# Minibinder variants against a DUF2007 domain-containing protein

The target is a DUF2007 domain-containing protein.

Target sequence: MENNWTKVFSTEDPFTAEILKQGLSENDIPAVVMNQQDSSYKVFGTIHILVHPDNVEKANAYIKDNEIA

Starting binder sequence: PSRAELIRMAEEKYQRNLERIERMAEEYVAKAIRRVAAAGGPDAARELRRALRRTENAANDIVDNANEIFRLELERILQ

Folding the sequences together gives this model.
Amino acid sequence: MENNWTKVFSTEDPFTAEILKQGLSENDIPAVVMNQQDSSYKVFGTIHILVHPDNVEKANAYIKDNEIA
Amino acid sequence: PSRAELIRMAEEKYQRNLERIERMAEEYVAKAIRRVAAAGGPDAARELRRALRRTENAANDIVDNANEIFRLELERILQ
Repeated sequence: MENNWTKVFSTEDPFTAEILKQGLSENDIPAVVMNQQDSSYKVFGTIHILVHPDNVEKANAYIKDNEIA
Repeated sequence: PSRAELIRMAEEKYQRNLERIERMAEEYVAKAIRRVAAAGGPDAARELRRALRRTENAANDIVDNANEIFRLELERILQ
């Protein structure tokens, strides 16, 4: 069975990504930060935050309520 | 480019990444200070300390990533 964790946020700002992950974790929403994995070896680039499908609504509400951008 | 030149280029990239991380951390701290000052309230000091801790933890994780990328680049040059 394929695991379909859902992308709820994307950013080029690594601080935003880490702060969002910490906030989601504090609200019992486990999140995966998926770094760009192309051949460029970049510290900065597109970062995706994924959550389990069951938590998408909660994650979206957290992002909206905390003005994550 | 020579091996020595490639190493110098990797070191310069690493230093630029560290400088950018520092500037971004400072901007995040400044934002947190302004947000707490504007909101005020009985929990302002606690909320500021929380924001600073979150920023420090994020900076450490981002620096760890930058260190790993630098290490991998050096390994590739030295193969």

All structures and binding outcomes here are a computer model's predictions, not measurements.

## Trial 1: A59I and N65G

Against the template (the best design so far, initially the starting binder), the A59I/N65G variant loses on predicted affinity. Binder Ala59 rests against target Phe15, while Asn65 only grazes target Lys42 and Val43. The variant cannot be placed reliably. Isoleucine may crowd the ring, or glycine may loosen the binder's second helix.

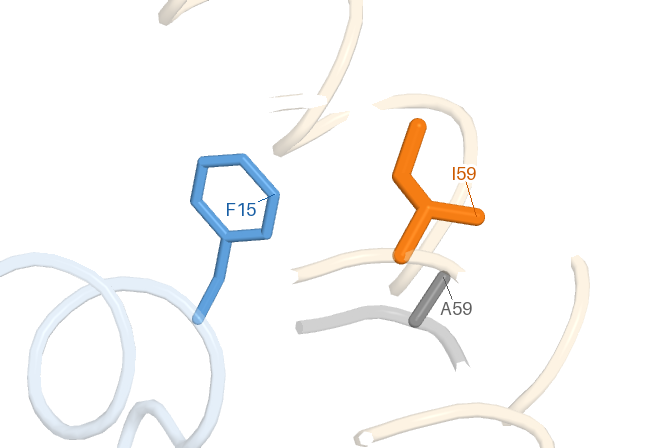
A59I beside target Phe15, with the old side chain in gray, the new one in orange and the target in blue. Throughout, dashed lines are the polar contacts of just the one model drawn; some don't hold up in repeat predictions, and the text doesn't count them.

## Trial 2: R54T and I69K

With R54T and I69K in place, the binder is predicted to underperform the template by a wide margin. Binder Arg54 contacts target Gln22 and forms a salt bridge with target Glu26, and Ile69 lies against target Tyr41, Lys42 and Val43. No dependable complex emerges, but threonine cannot keep the salt bridge, and lysine would bring charge to a largely nonpolar contact.

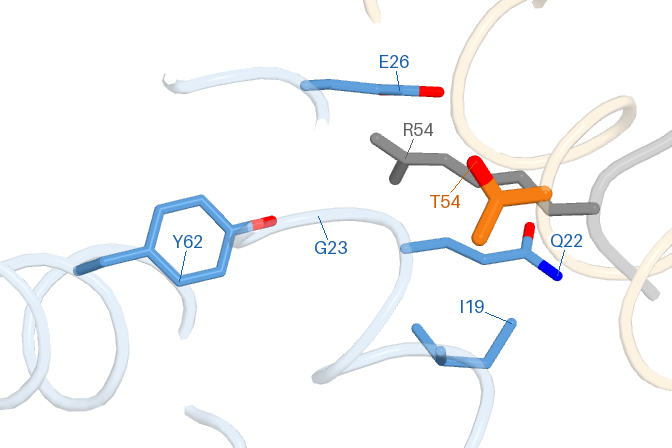
R54T with target Ile19, Gln22 and Glu26.

## Trial 3: R20M and I62K

R20M and I62K in the binder are expected to lower affinity for the target sharply. Binder Arg20 leans on target Phe44, and Ile62 covers target Pro14 and Phe15. The variant's binding mode is uncertain. Burying lysine against those rings is plausibly costly, though R20M may contribute.

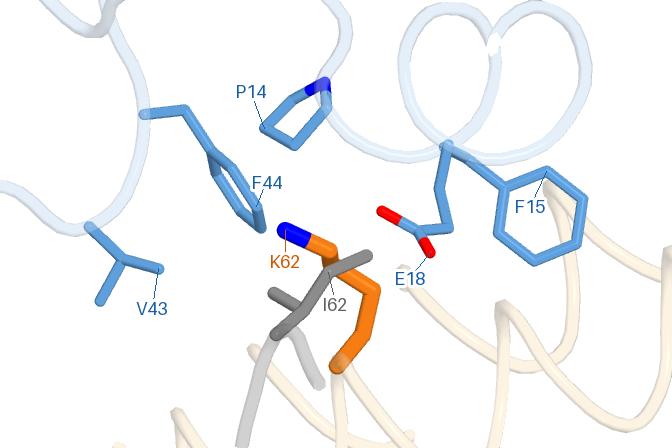
I62K with target Pro14, Phe15 and their neighbors.

## Trial 4: A59G and L72F

Against the template, the A59G/L72F variant ties on predicted affinity and is not kept. Glycine gives up most of binder Ala59's contact with target Phe15, while Phe72 meets target Tyr41 as leucine does. Either both substitutions matter little or their effects cancel.

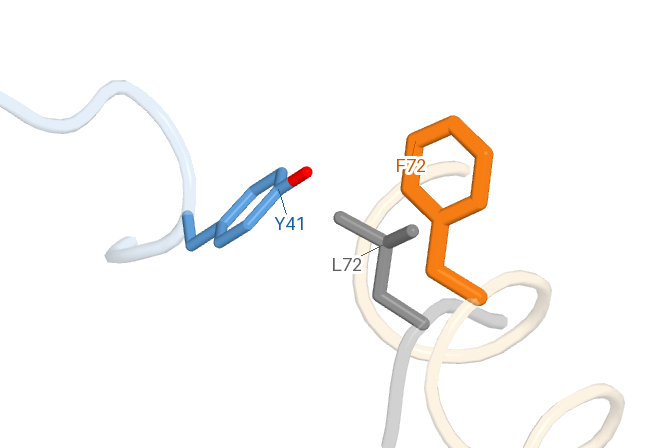
L72F beside target Tyr41.

## Trial 5: R20F and I62V

With R20F and I62V in place, the binder underperforms the template in the model. The pose is unresolved, so the new contacts are unknown. Valine may cover target Pro14 and Phe15 less fully than Ile62, or a rigid ring may fit target Phe44 less well than flexible Arg20.

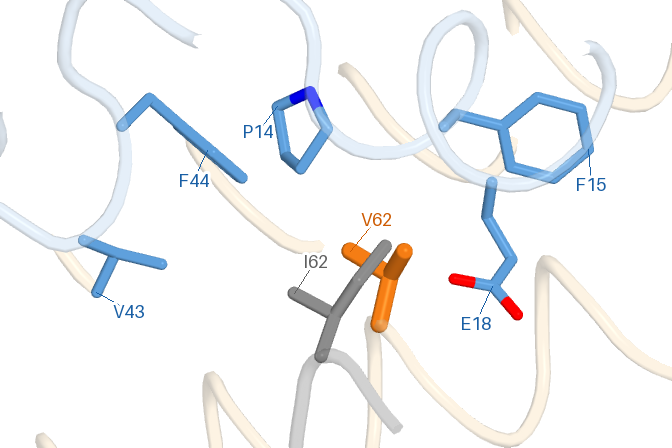
I62V with target Pro14, Phe15 and their neighbors.

## Trial 6: M24H and R54Q

M24H and R54Q are expected to leave affinity about intact, and the template stays. Binder His24 hydrogen-bonds to target Asp13 and keeps methionine's contacts with Phe15 and Phe44, while binder Ile21 gains target Val43 and Phe44. Gln54 loses the salt bridge to target Glu26 and only brushes Ile19 and Gln22. These gains and losses may balance.

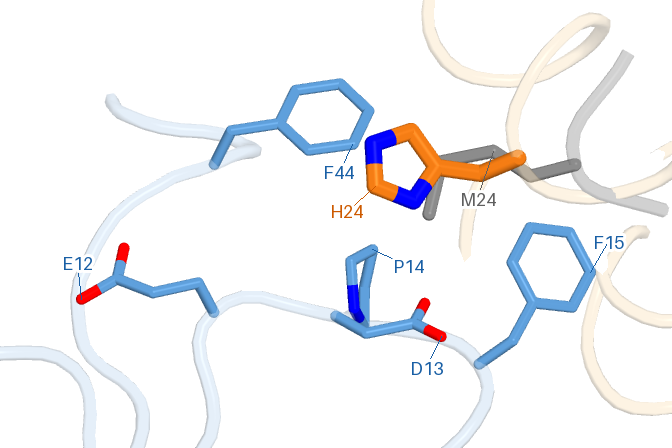
M24H with target Asp13, Pro14, Phe15 and Phe44.

## Trial 7: Y28H and R54L

Against the template, the Y28H/R54L variant wins by a wide margin on predicted affinity, and both substitutions carry forward. Binder Tyr28 lies on target Phe15 and Ile19. The smaller histidine keeps Phe15, touches Thr16 and hydrogen-bonds to Asp13.

Binder Leu54 retains the backbone hydrogen bond to target Gln22 and adds nonpolar contact with Ile19. Binder Arg53 takes over the salt bridge to target Glu26, and binder Asn57 hydrogen-bonds to Gln22. Either substitution could account for much of the gain.

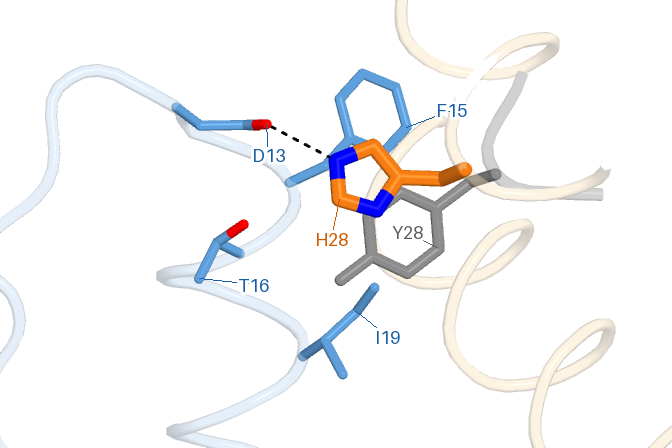
Y28H with target Asp13, Phe15, Thr16 and Ile19.

## Trial 8: M24V and K31M

With M24V and K31M in place, the binder is predicted to outperform the template and replaces it. Val24 drops methionine's contacts with target Asp13 and Pro14 but holds Phe15 and Phe44, and binder Ile21 now reaches target Val43 and Phe44. Compact valine may let this hydrophobic cluster close up. Binder position 31 has no lasting target contact either way, though an indirect effect is possible.

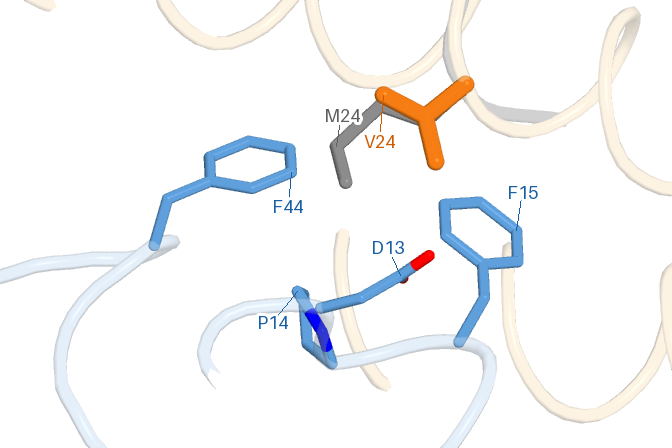
M24V with target Asp13, Pro14, Phe15 and Phe44.

## Trial 9: A25G and D61I

A25G and D61I are expected to raise affinity for the target, and both join the template. Binder Asp61 holds a negative charge near target Glu18, whereas isoleucine sits against that side chain without repulsion. This relief probably outweighs the contact with target Phe15 that mostly disappears when binder Ala25 becomes glycine.

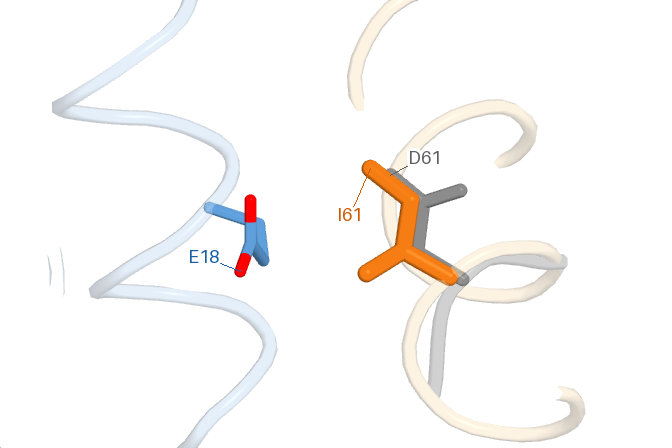
D61I beside target Glu18.

## Trial 10: N17V and A66I

Against the template, the N17V/A66I variant loses heavily on predicted affinity. Binder position 17 still meets target Val43, and position 66 still only skims it. Binder His28 loses target Thr16, while binder Lys13 gains packing with target Tyr41. These small shifts do not explain so large a drop.

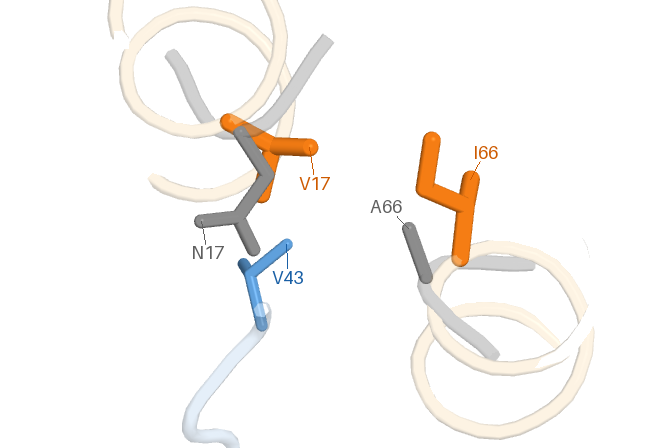
N17V and A66I near target Val43, with the old binder laid onto the new pose.

## Trial 11: T55I and I61A

With T55I and I61A in place, the binder is predicted to underperform the template. The two positions still touch target Phe15 and Glu18 respectively, but binder His28 leaves target Thr16 and binder Arg50 loses a hydrogen bond to target Tyr62. Alanine may cover Glu18 too thinly, or the bulkier Ile55 may shift the helices.

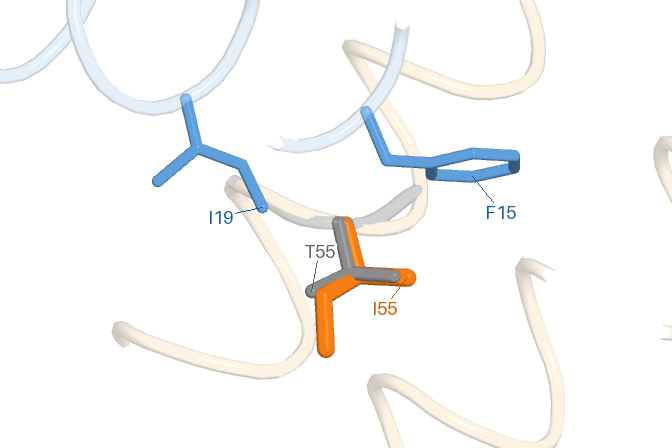
T55I with target Phe15 and Ile19.

## Trial 12: V24M and L54R

V24M and L54R, which restore two starting residues, are expected to lower affinity. Met24 again reaches target Asp13 and Pro14, while binder Ile21 loses target Val43. Arg54 regains target Glu26, but binder Arg53 loses that salt bridge and Arg50 loses its bond to target Tyr62. Despite some added packing elsewhere, the longer side chains seem to displace useful contacts made by their neighbors.

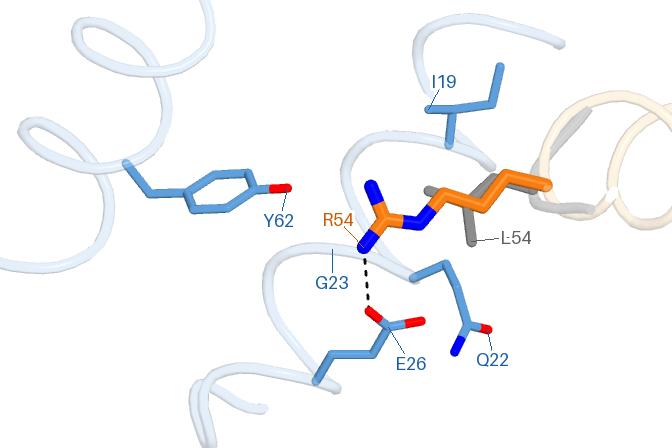
L54R with target Ile19, Gln22, Glu26 and Tyr62.

## Trial 13: N17E and I69K

Against the template, the N17E/I69K variant loses on predicted affinity. Binder Asn17 touches target Val43 and Ile69 touches Tyr41 and Val43, but neither charged replacement keeps a stable contact. Binder Arg20 and Ile21 also let go of this target loop. Together with trial 2, this suggests that the loop prefers uncharged partners at these positions.

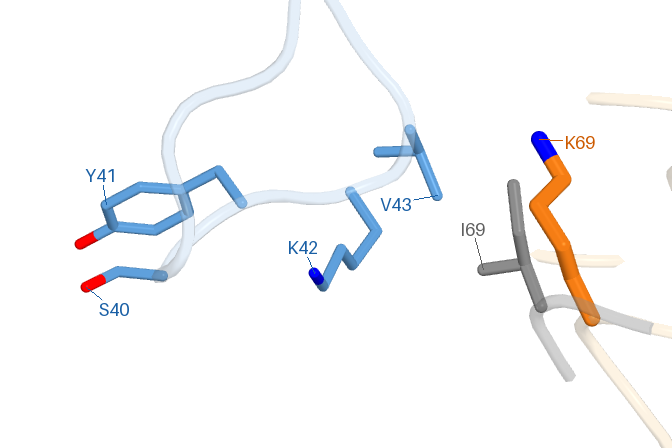
I69K with target Ser40, Tyr41, Lys42 and Val43.

## Trial 14: V24M and I62Y

With V24M and I62Y in place, the binder falls far below the template in modelled affinity. Binder Tyr62 hydrogen-bonds to the backbone of target Pro14 and touches Glu18, but lacks isoleucine's contact with Phe15. Binder Met24 misses target Phe44, Ile21 loses target Val43, and Leu54 loses its backbone bond to target Gln22. The tyrosine ring is probably too large here, although V24M may share the cost.

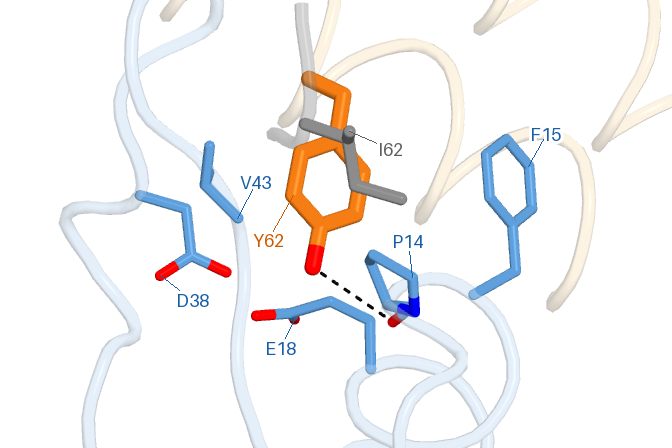
I62Y with target Pro14, Phe15, Glu18 and Val43.

## Trial 15: R20V and A58L

R20V and A58L are expected to lower affinity greatly. Binder Ala58 tucks against target Phe15 and Glu18, where leucine may not fit, and valine may be too short to replace Arg20 on target Phe44. The model finds no convincing arrangement for the variant, so both readings are tentative.

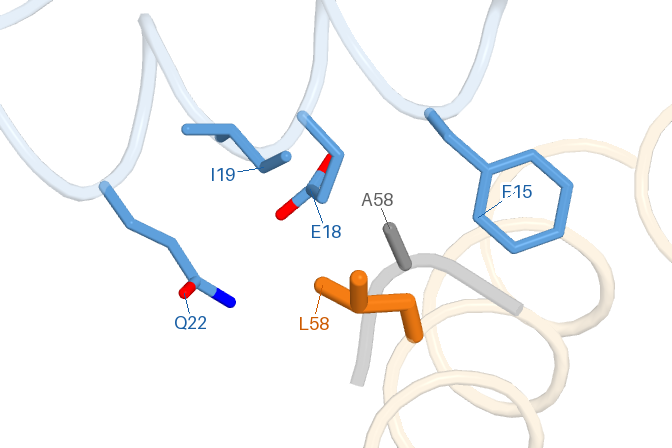
A58L with target Phe15, Glu18, Ile19 and Gln22.

## Trial 16: V24L and L54T

Against the template, the V24L/L54T variant loses on computed affinity. Binder Leu24 gains target Asp13 and Pro14 but gives up Phe44. Thr54 keeps leucine's contacts with less nonpolar surface to offer target Ile19. Binder His28, Arg50 and Arg53 lose their respective links to target Thr16, Tyr62 and Glu26, suggesting a poorer overall fit.

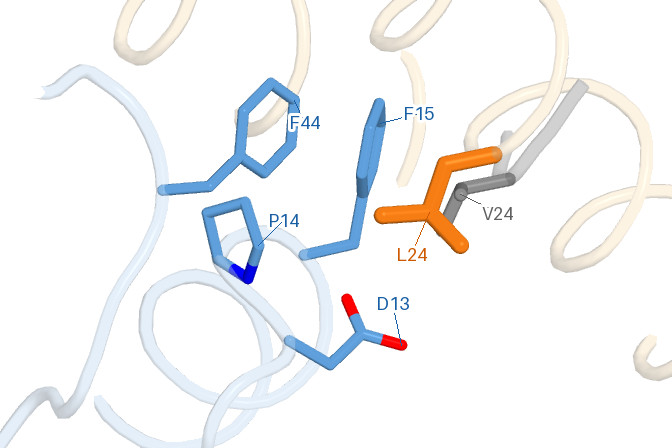
V24L with target Asp13, Pro14, Phe15 and Phe44.

## Trial 17: A59S and I69F

With A59S and I69F in place, the binder roughly matches the template in predicted affinity, and neither is kept. Ser59 meets target Phe15 as alanine does. Phe69 keeps target Tyr41 and Val43 and adds Lys42, while binder Leu72 regains Tyr41. Both sites appear to tolerate these substitutions, though the extra contacts bring no clear benefit.

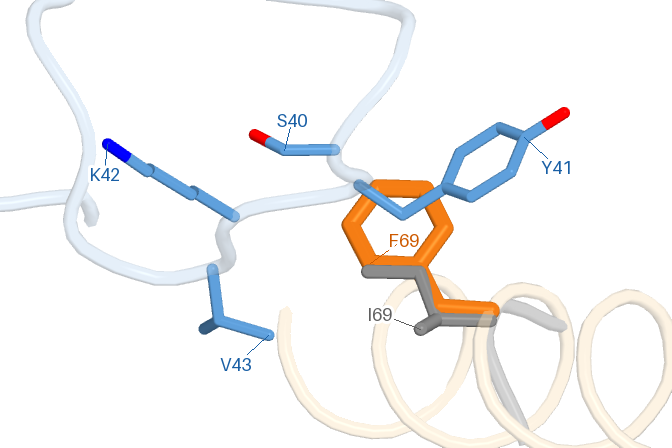
I69F with target Ser40, Tyr41, Lys42 and Val43.

## Trial 18: L6Q and E26K

L6Q and E26K in the binder are expected to leave affinity essentially intact, and the template stands. Both positions lie on the first helix and make no persistent target contact before or after substitution, which fits the neutral result.

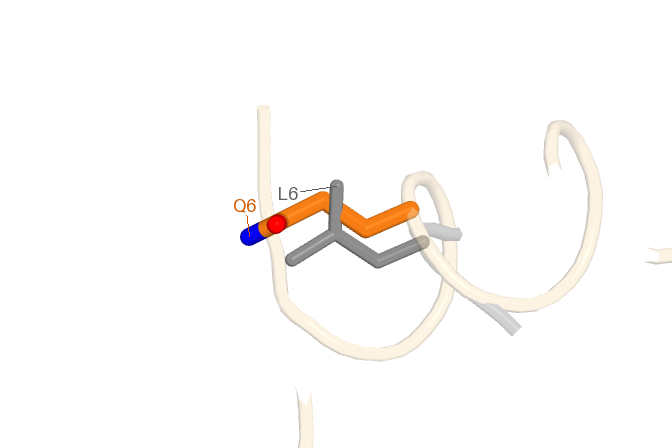
L6Q, with no target residue close enough to be drawn.

## Trial 19: R20Y and I21V

Against the template, the R20Y/I21V variant loses on predicted affinity. Binder Tyr20 contacts target Pro14 and Val43 instead of Phe44, and the shorter Val21 keeps target Phe15 but loses Val43 and Phe44. Binder Val24 also leaves Phe44, while His28 and Ile69 lose target Thr16 and Tyr41 respectively. Uncovering Phe44 is a likely cause.

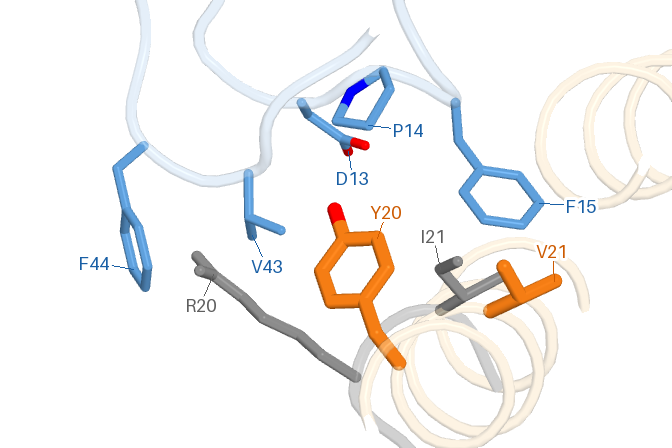
R20Y and I21V with target Pro14, Phe15, Val43 and Phe44.

## The best design and what the target wants

The best design is the template from trial 9, carrying M24V, A25G, Y28H, K31M, R54L and D61I. It is predicted to bind far better than the starting binder, with a confidently modelled interface.

Final sequence: PSRAELIRMAEEKYQRNLERIERVGEEHVAMAIRRVAAAGGPDAARELRRALRLTENAANIIVDNANEIFRLELERILQ

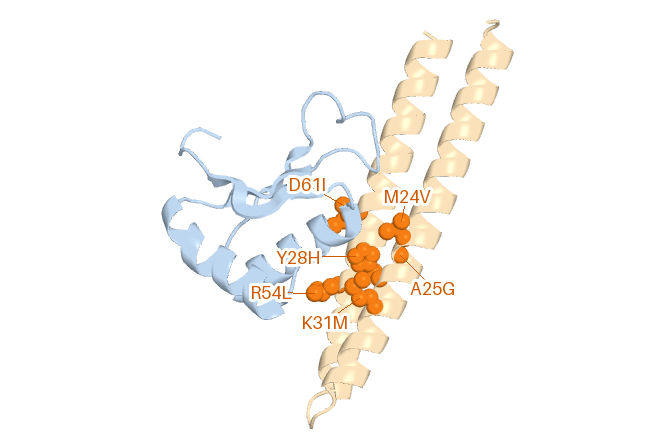
The final complex, with the target in pale blue, the binder in pale orange and side chains that differ from the start as orange spheres.

Because substitutions come in pairs, preferences at single positions are inferences. The predictions favor a close, mostly nonpolar fit around target Phe15, with binder Ile21, Val24 and Ile62 alongside small residues at 25, 58 and 59. Along the target loop from Tyr41 to Phe44, they favor keeping binder Asn17 and Arg20, with isoleucine or phenylalanine at 69.

Around this core, they favor binder His28 as a hydrogen-bond partner for target Asp13, Leu54 against target Ile19, and Ile61 rather than an acid beside target Glu18. Binder Arg50 and Arg53 supply the positive charge for target Glu26.

The predictions disfavor variants with added bulk at binder positions 58 or 59, lysine or tyrosine at 62, or charge at 17 and 69, as well as those that lose contact with target Phe44.